# Shaping a minibinder against Vitreoscilla alkylhydroperoxidase AhpD

Target, AhpD: MKRISLSNLKSEPYQHMIQLDAQVNQMVQDAGIDEGFHHLLRLHGSRLNGCAFCVKLHLADALKHGENTERITLSAVWRESQYFSPAEKAALALIEALTHIDQAPLLENSYAQAQALWSEEALIALEWIGIVINAWNRIGIAGQLQAKP

Starting minibinder, 75 residues: SYQEAIDELIYAVDYIDLGDEDQFEDVIKLMEKVKKAAEEEDDEDEDEYNFALGQRIASRPNKRLIDAFIEIANQ

Folding the sequences together gives this model.
């Protein structure tokens, strides 16, 4: 039996998801968050959730916007890397904590670190990135959408 | 094909000057082309292409573009 997809262009919830993410993208741009790093953050959340489709999509966009294969690869083990600044590590930790939301100490620690290193506007944007990428990942995974060559 | 129409639209959305009326109208025509291709093809990968397209359209946070996309999708 074929899995039903939620990515129906005529579906109002899907259309609202697009509109919500558009506002998040505007917020991220207004906060001055680097576009390549933004896609690296979405890739990071997508990898944690196992959404191969979204990993492939954001890999292409991260590379298009100035990220490189070393940083993208090492983001999976960002704690053990000097390829990321303290601010970037705080953002990666925050995305991870928002993805593993049932582990409350992760969020408390990552929020404190991000708050110390990012402006309030950027912190809000970073949290919204985590929220919307997790929503996109759930749509893709629930619909069994595959990464294809 | 549907994939070809989607690829054209994605490229146009990425590089268009949204303040240029001729270029905006070209994007509108590409959106209509995508809709027509979806109606004419039983593409087994349609859901994947729609998933990518949704995220791409959202990546250009322009109200006029997004409103046009939704309006055309609902026709």
């Amino acid at each position: 039996m074929k899995r039903i997809s939620l990515s129906n262009l005529k579906s109002e919830p899907y259309q609202h998801m697009i509109q919500l993410d558009a506002q998040v993208n505007q917020m991220v741009q207004d906060a001055g968050i680097d576009e390549g790093f933004h896609h690296l953050l979405r890739l990071h959340g997508s990898r944690l959730n196992g959404c191969a489709f979204c990993v492939k999509l954001h890999l292409a966009d991260a590379l298009k916007h100035g990220e490189n294969t070393e940083r993208i690869t090492l983001s999976a083990v960002w704690r053990e890397s000097q390829y990321f600044s303290p601010a970037e590590k705080a953002a990666l930790a925050l995305i991870e904590a928002l993805t593993h939301i049932d582990q409350a100490p992760l969020l408390e620690n990552s929020y404190a670190q991000a708050q110390a290193l990012w402006s309030e506007e950027a912190l809000i944007a970073l949290e919204w990135i985590g929220i919307v990428i997790n929503a996109w990942n759930r749509i893709g995974i629930a619909g069994q959408l595959q990464a294809k060559p | 094909s549907y994939q070809e129409a989607i690829d054209e639209l994605i490229y146009a959305v990425d590089y268009i000057d949204l303040g240029d009326e001729d270029q905006f109208e070209d994007v509108i025509k590409l959106m209509e082309k995508v809709k027509k291709a979806a109606e004419e093809e039983d593409d087994e990968d349609e859901d994947e292409y729609n998933f990518a397209l949704g995220q791409r359209i959202a990546s250009r946070p322009n109200k006029r573009l997004i409103d046009a996309f939704i309006e055309i999708a609902n026709q």

The binder meets the target mainly through its third and fourth helices. Helix 3 sets F51 in a largely hydrophobic pocket formed by target S7, F53, C54, W136, I139, G140 and L145. Helix 4 lies along target L9, Q15, Q19 and A22, while target D61, K64 and K148 offer salt bridges.

All structures and binding effects described here are computed, not measured. Mutations always refer to the binder, and each variant is compared with its parent sequence, the best design up to that point.

## P61→G

Binder P61, in the loop between helices 3 and 4, rests against target A22, N25, Q26 and Q29. Changing it to glycine is predicted to make the design bind worse, so the parent sequence stays. G61 only grazes target Q26. In this parent, the added flexibility apparently does not repay the lost packing.

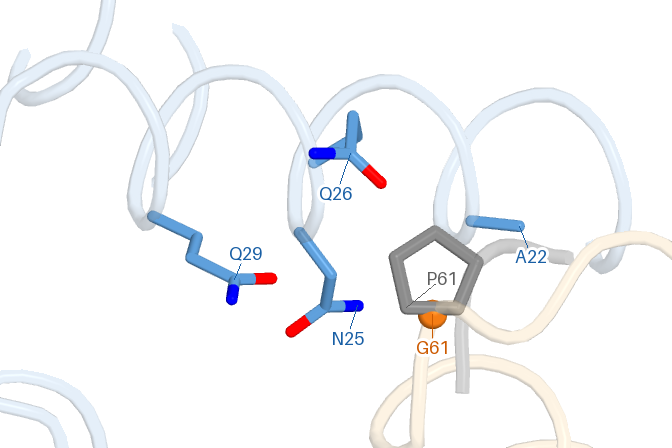
P61→G beside target A22, N25, Q26 and Q29, with the old side chain gray, the new one orange and target residues blue. Only one of the repeated predictions is pictured each time, with dashes for its possible hydrogen bonds; the text follows the consensus of the predictions, so the two can differ.

## E46→A

Binder E46, in helix 3, has no lasting contact with the target. The thing to know about E46→A is that it leaves the predicted interaction essentially alone, and it is not kept. Alanine makes no contact either, which probably explains the indifference.

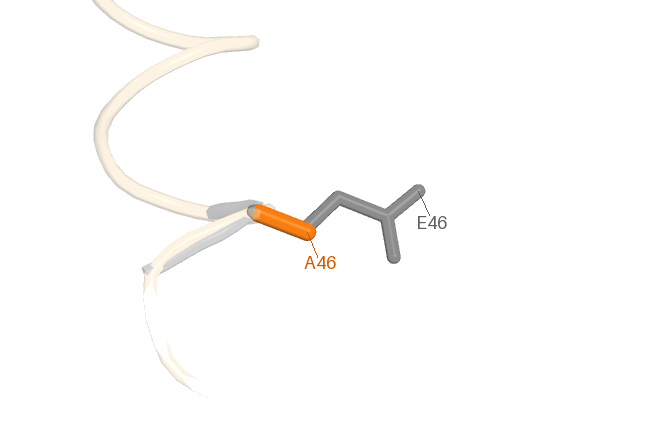
E46→A, with no target residue near enough to draw.

## K29→E/E48→D/N50→D/Q55→M

Binder K29, in helix 2, is off the interface. In helix 3, E48 meets target F53, L145 and K148, N50 meets target S7, L9 and Y14, and Q55 lies against target L57 and W136. With these mutations, the binder is expected to bind about as strongly, and the parent sequence stands.

The shorter D48 keeps the salt bridge to target K148 but loses L145. D50 loses target S7, and M55 loses target L57. New contacts may compensate: binder D47 pairs with target K2, and binder F51 reaches target L57.

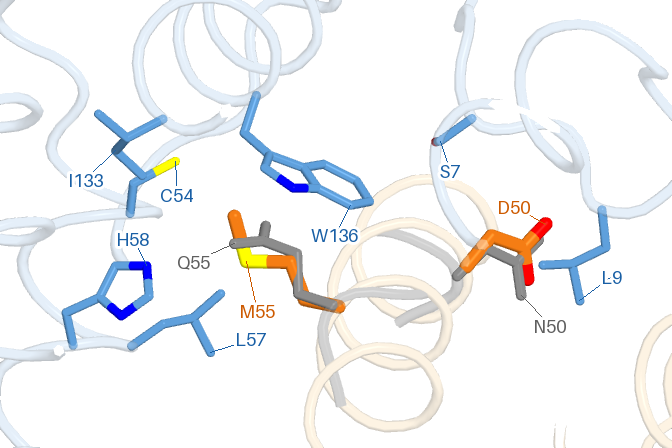
Q55→M and N50→D among target S7, L9, L57 and W136.

## Q55→K/R56→F/S59→T/A73→E

In helix 3, Q55 touches target L57 and W136, R56 pairs with target D61, and S59 skims target N25 and Q29. A73, in helix 4, touches target L9. This variant's modelled engagement with the target fades, and it is dropped.

K55 gains a hydrogen bond to target H58 but sits near the positive target R42. F56 loses contact, while T59 and E73 keep their neighbours. Charge repulsion is a plausible cost, though no mutation is isolated.

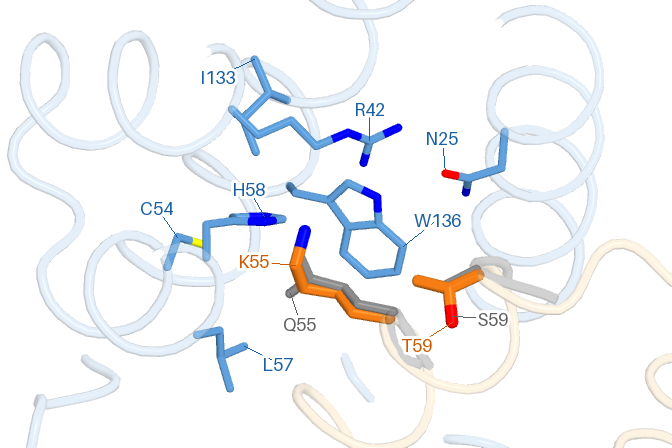
Q55→K and S59→T with target N25, R42, L57, H58 and W136.

## S59→A

Binder S59 only brushes target N25 and Q29. The predicted interaction of the alanine variant keeps roughly the strength of the parent sequence, which stays in place. A59 still brushes target N25, and the serine hydroxyl seems to contribute little.

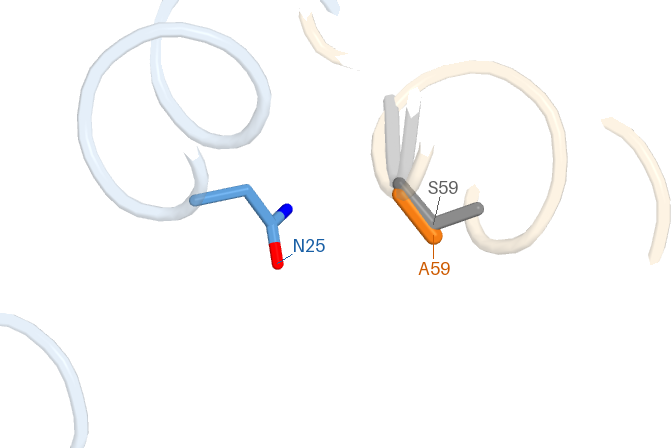
S59→A beside target N25.

## I6→V/G54→S/S59→A/I66→V

Binder I6, in helix 1, has no steady target contact. In helix 3, G54 scarcely reaches target Y14, I18 and W136, and S59 skims target N25 and Q29. I66, in helix 4, rests on target A22. Against the target, this form is predicted to perform better, and it becomes the parent sequence.

S54 hydrogen-bonds to target Y14 and fits against Y14 and I18. V66 shifts to target Q19 and binder F69 gains target I18, although binder N50 and A58 lose some contacts. Serine plausibly fills a gap left by glycine, and valine may let helix 4 settle. S59→A was neutral alone, but the credit cannot be assigned to any one mutation.

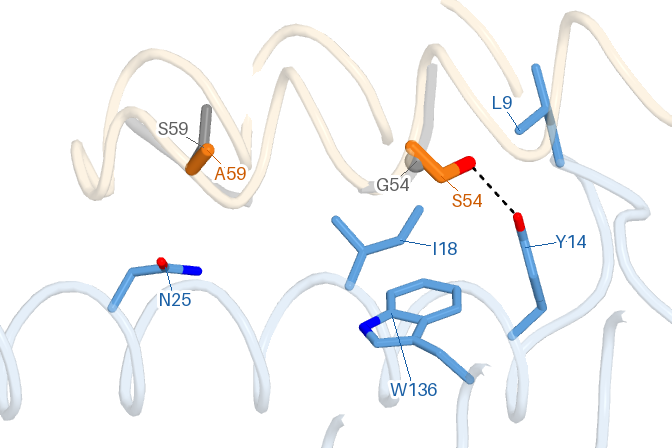
G54→S and S59→A with target Y14, I18, N25 and W136.

## P61→G in the new parent sequence

Binder P61 now lies against target A22, N25 and Q26. Here glycine is predicted to make the design bind better, and it is carried forward.

G61 touches the target only lightly, but the backbone of binder R60 gains a hydrogen bond to target Q29, and V66 reaches target I18. A freer loop may let the altered neighbours seat more closely. The same mutation was unfavorable in the starting design, so its effect depends on context.

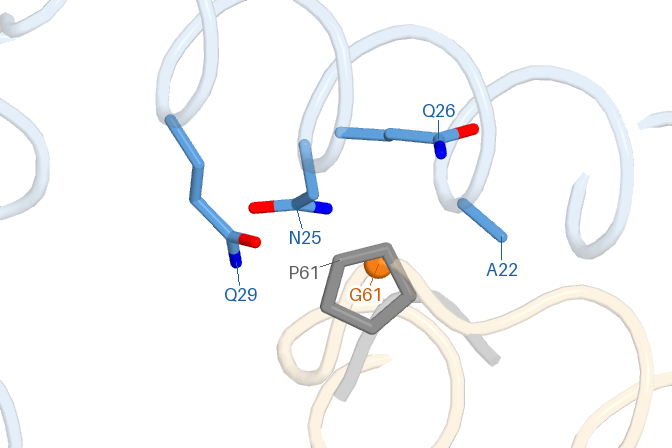
P61→G near target A22, N25, Q26 and Q29.

## E48→D/N50→D/R56→Y/A59→T

Along helix 3, E48 meets target F53, L145 and K148, N50 touches target L9, R56 pairs with target D61, and A59 grazes target N25 and Q29. The point to note is that this set weakens the predicted interaction, and it is discarded.

D48 loses target L145 and Y56 gives up the salt bridge, while T59 gains a backbone hydrogen bond to target Q29. Small losses may add up, but their shares are unclear.

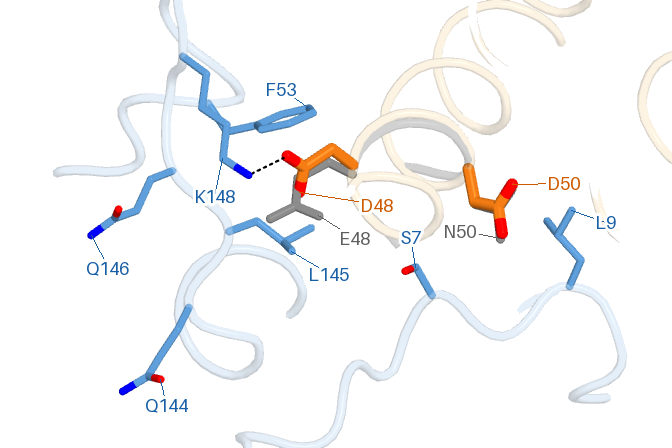
E48→D and N50→D with target L9, F53, L145 and K148.

## I28→V

Binder I28, in helix 2, makes no steady target contact. With valine there, the binder is expected to bind about as strongly, so the parent sequence is retained. V28 is also off the interface, where removing a methyl group probably matters little.

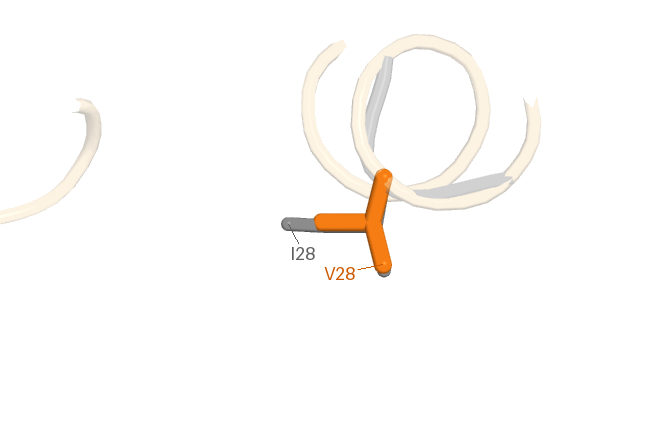
I28→V, with no target residue close enough to show.

## R56→L

Binder R56 lies against target D61 and forms a salt bridge with it. The leucine variant's computed engagement remains steady, and it is not adopted. L56 leans on target L57 instead. Either hydrophobic contact replaces the ion pair, or the pair contributes little.

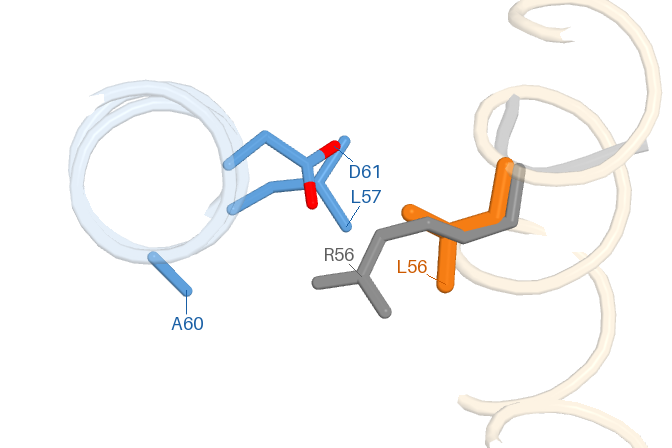
R56→L with target L57, A60 and D61.

## V66→L

Binder V66 nestles against target I18 and Q19. The predicted interaction of the leucine variant loses a great deal of strength, and valine stays.

L66 touches the same residues, but binder F69 loses target I18, binder R60 its hydrogen bond to target Q29, and binder E48 its contact with target L145. Despite some gains elsewhere, the longer side chain seems to push the binder out of position.

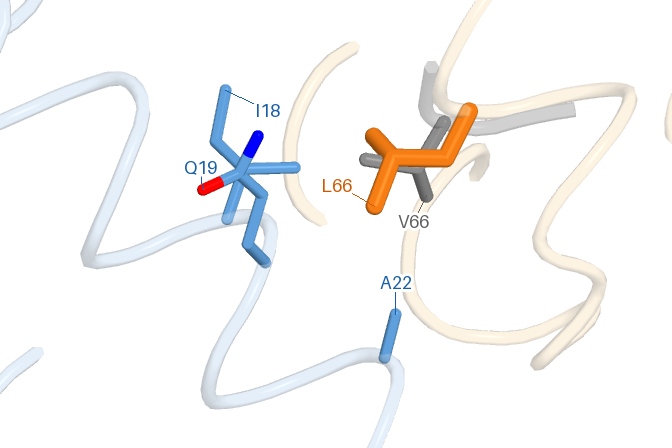
V66→L against target I18, Q19 and A22.

## A59→S

Binder A59 lightly touches target N25 and Q29. The serine form is predicted to perform on a par with the parent sequence and is not kept. S59 makes the same glancing contacts, again suggesting that either small residue suits this spot.

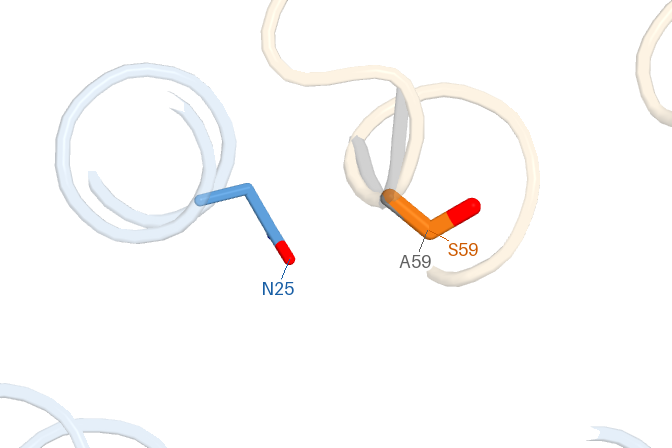
A59→S beside target N25.

## S54→I

Binder S54 hydrogen-bonds to target Y14 and sits against Y14 and I18. Isoleucine is predicted to make the design bind worse, so serine remains.

I54 reaches target W136 but cannot make the hydrogen bond. Binder F51 also loses target S7, and binder F69 loses target I18. The space appears better suited to a small hydroxyl than to hydrophobic bulk.

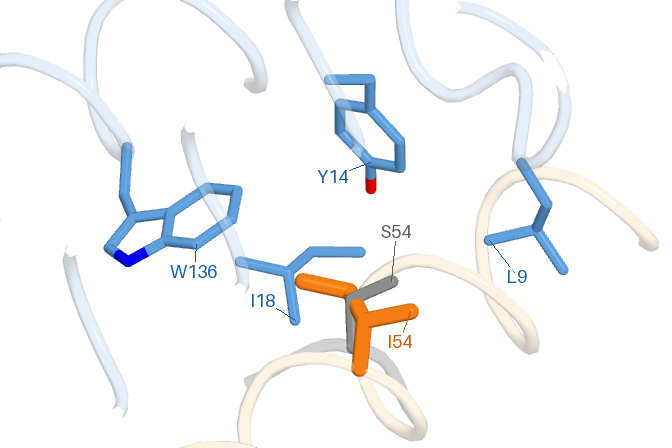
S54→I among target L9, Y14, I18 and W136.

## D47→R/N50→H/F51→Y/A73→R

Binder D47, in helix 3, meets target S5 and S7. Binder N50 and A73 touch target L9, and binder F51 fills the hydrophobic pocket. What matters about this set is that it greatly weakens the predicted interaction, and it is dropped.

R47, H50 and Y51 add hydrogen bonds to the target backbone at G143, S7 and W136 respectively, and R73 still touches target L9. However, binder D45 loses its salt bridge to target K148, and packing against target L145 by binder E48 and against target I18 by binder F69 disappears. Burying a hydroxyl or adding positive charge may cost more than the new bonds return, but neither is tested alone.

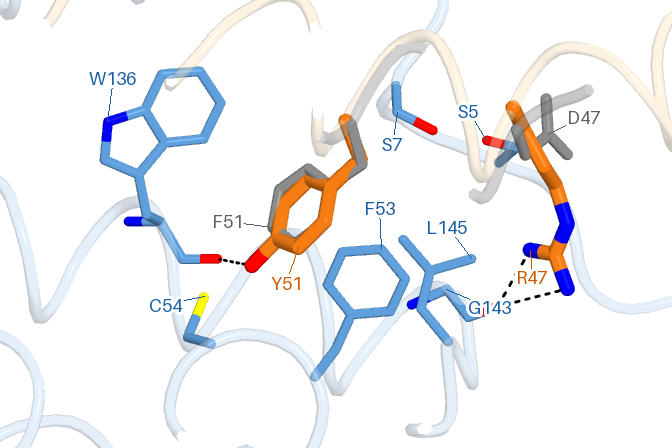
F51→Y and D47→R with target S5, S7, F53, W136, G143 and L145.

## I70→V

Binder I70, in helix 4, lies across target Q15 and Q19. If it is trimmed to valine, the binder is expected to hold about as strongly, and the parent sequence is unchanged. V70 keeps both neighbours, so the extra methyl group looks dispensable.

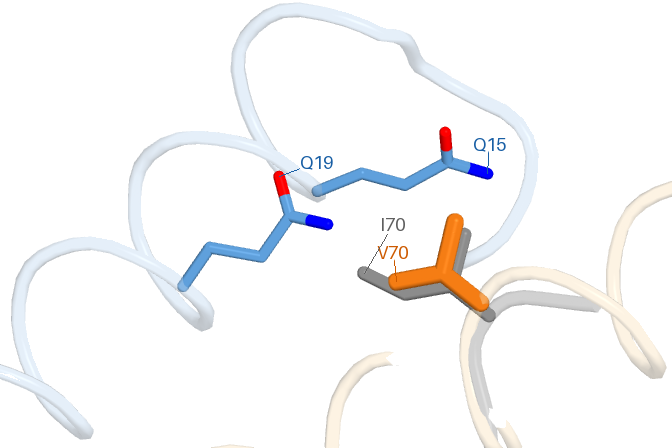
I70→V beside target Q15 and Q19.

## R56→E/R60→F/F69→A/A73→T

Binder R56 pairs with target D61, and the R60 backbone bonds to target Q29. In helix 4, F69 covers target L9 and I18, and A73 touches target L9. This variant's modelled engagement fades sharply, and it is not carried forward.

E56 puts a negative charge beside target D61, F60 and A69 lose contact, and T73 stays on target L9. Repulsion and lost aromatic packing are both plausible causes.

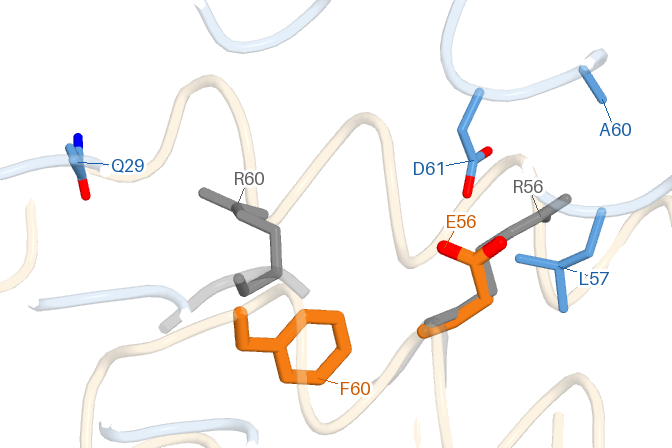
R56→E and R60→F with target Q29, L57, A60 and D61.

## A73→P

Binder A73 touches target L9 near the end of helix 4. The proline variant's predicted interaction loses strength against the parent sequence, so alanine stays. P73 touches both target L9 and K10, so the contacts do not explain the loss. Proline lacks a backbone NH and may distort the helix.

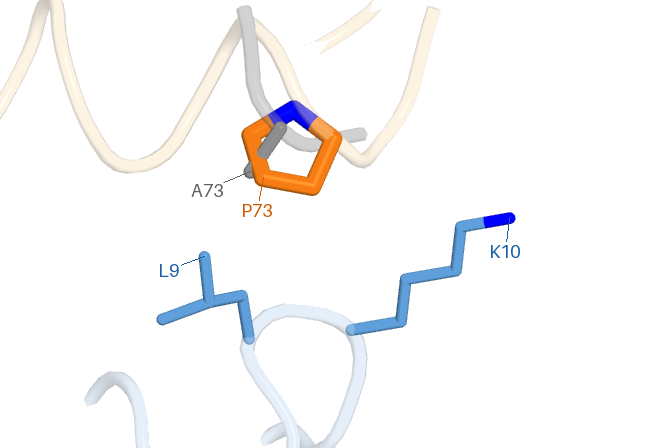
A73→P beside target L9 and K10.

## D47→Y/N50→H/S54→N/F69→N

Binder D47 meets target S5 and S7, N50 touches target L9, S54 engages target Y14 and I18, and F69 covers target L9 and I18. This form is predicted to perform far worse than the parent sequence and is discarded.

Y47 gains target L145 but loses the backbone bond to target S7. H50 and N69 hardly reach the target, and N54 lets go of target Y14. A loosened hold around target L9, Y14 and I18 is a likely cause, though the mutations cannot be separated.

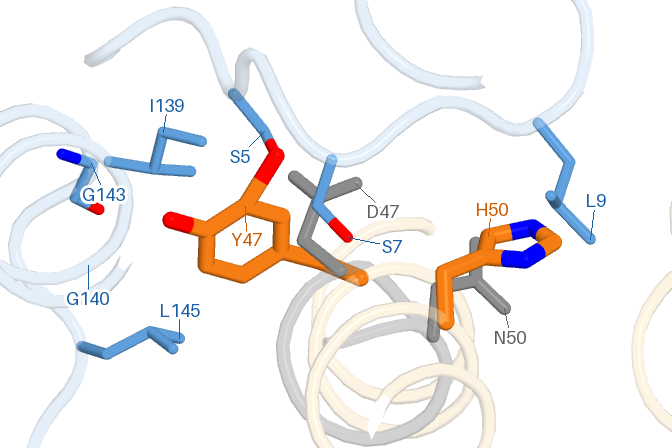
D47→Y and N50→H with target S5, S7, L9 and L145.

## D14→E/A52→N/R60→V/D67→N

Binder D14, in helix 1, pairs with target K64. In helix 3, A52 touches target F53 and the R60 backbone bonds to target Q29. D67, in helix 4, grazes target Q19. These mutations are predicted to make little difference to binding and are not kept.

Each new residue preserves the old contact, which probably explains the tolerance. Even V60 bonds to target Q29, since it does so through its backbone.

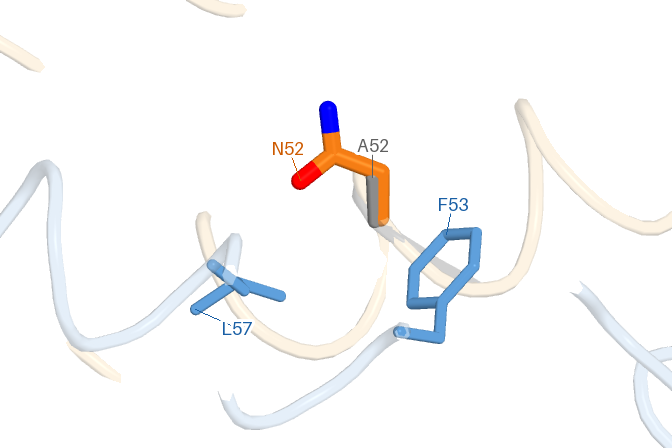
A52→N beside target F53 and L57.

## The final design: I6→V/G54→S/S59→A/P61→G/I66→V

The best design overall: SYQEAVDELIYAVDYIDLGDEDQFEDVIKLMEKVKKAAEEEDDEDEDEYNFALSQRIAARGNKRLVDAFIEIANQ

It is predicted to bind far better than the starting design, and its interface is modelled with confidence.

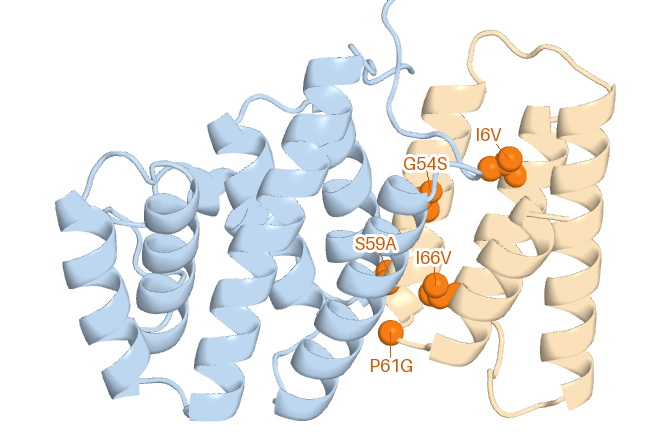
The final complex, with the target pale blue, the binder pale orange and side chains that differ from the start as orange spheres.

## What this target wants from a binder

The predictions favor designs with phenylalanine at binder position 51, in the pocket around target F53 and W136, and at position 69, over target L9 and I18. Neither is mutated alone, so their importance is inferred from contacts and combined mutations. Around them, fit seems to count for more than bulk. The preferred binder has serine at 54 to bond with target Y14, a compact valine at 66 and a helix-friendly alanine at 73. Glycine at 61 is favored only once the other retained mutations are present.

At the rim, the best model pairs binder D14 with target K64, and binder D45 and E48 with target K148. Binder position 56 accepts arginine or leucine, 59 alanine or serine, and 70 isoleucine or valine.

The predictions disfavor leucine at 66 strongly, and also isoleucine at 54 and proline at 73. Less directly, they argue against stripping the ring from binder F69 and against placing like charges beside target R42 or D61.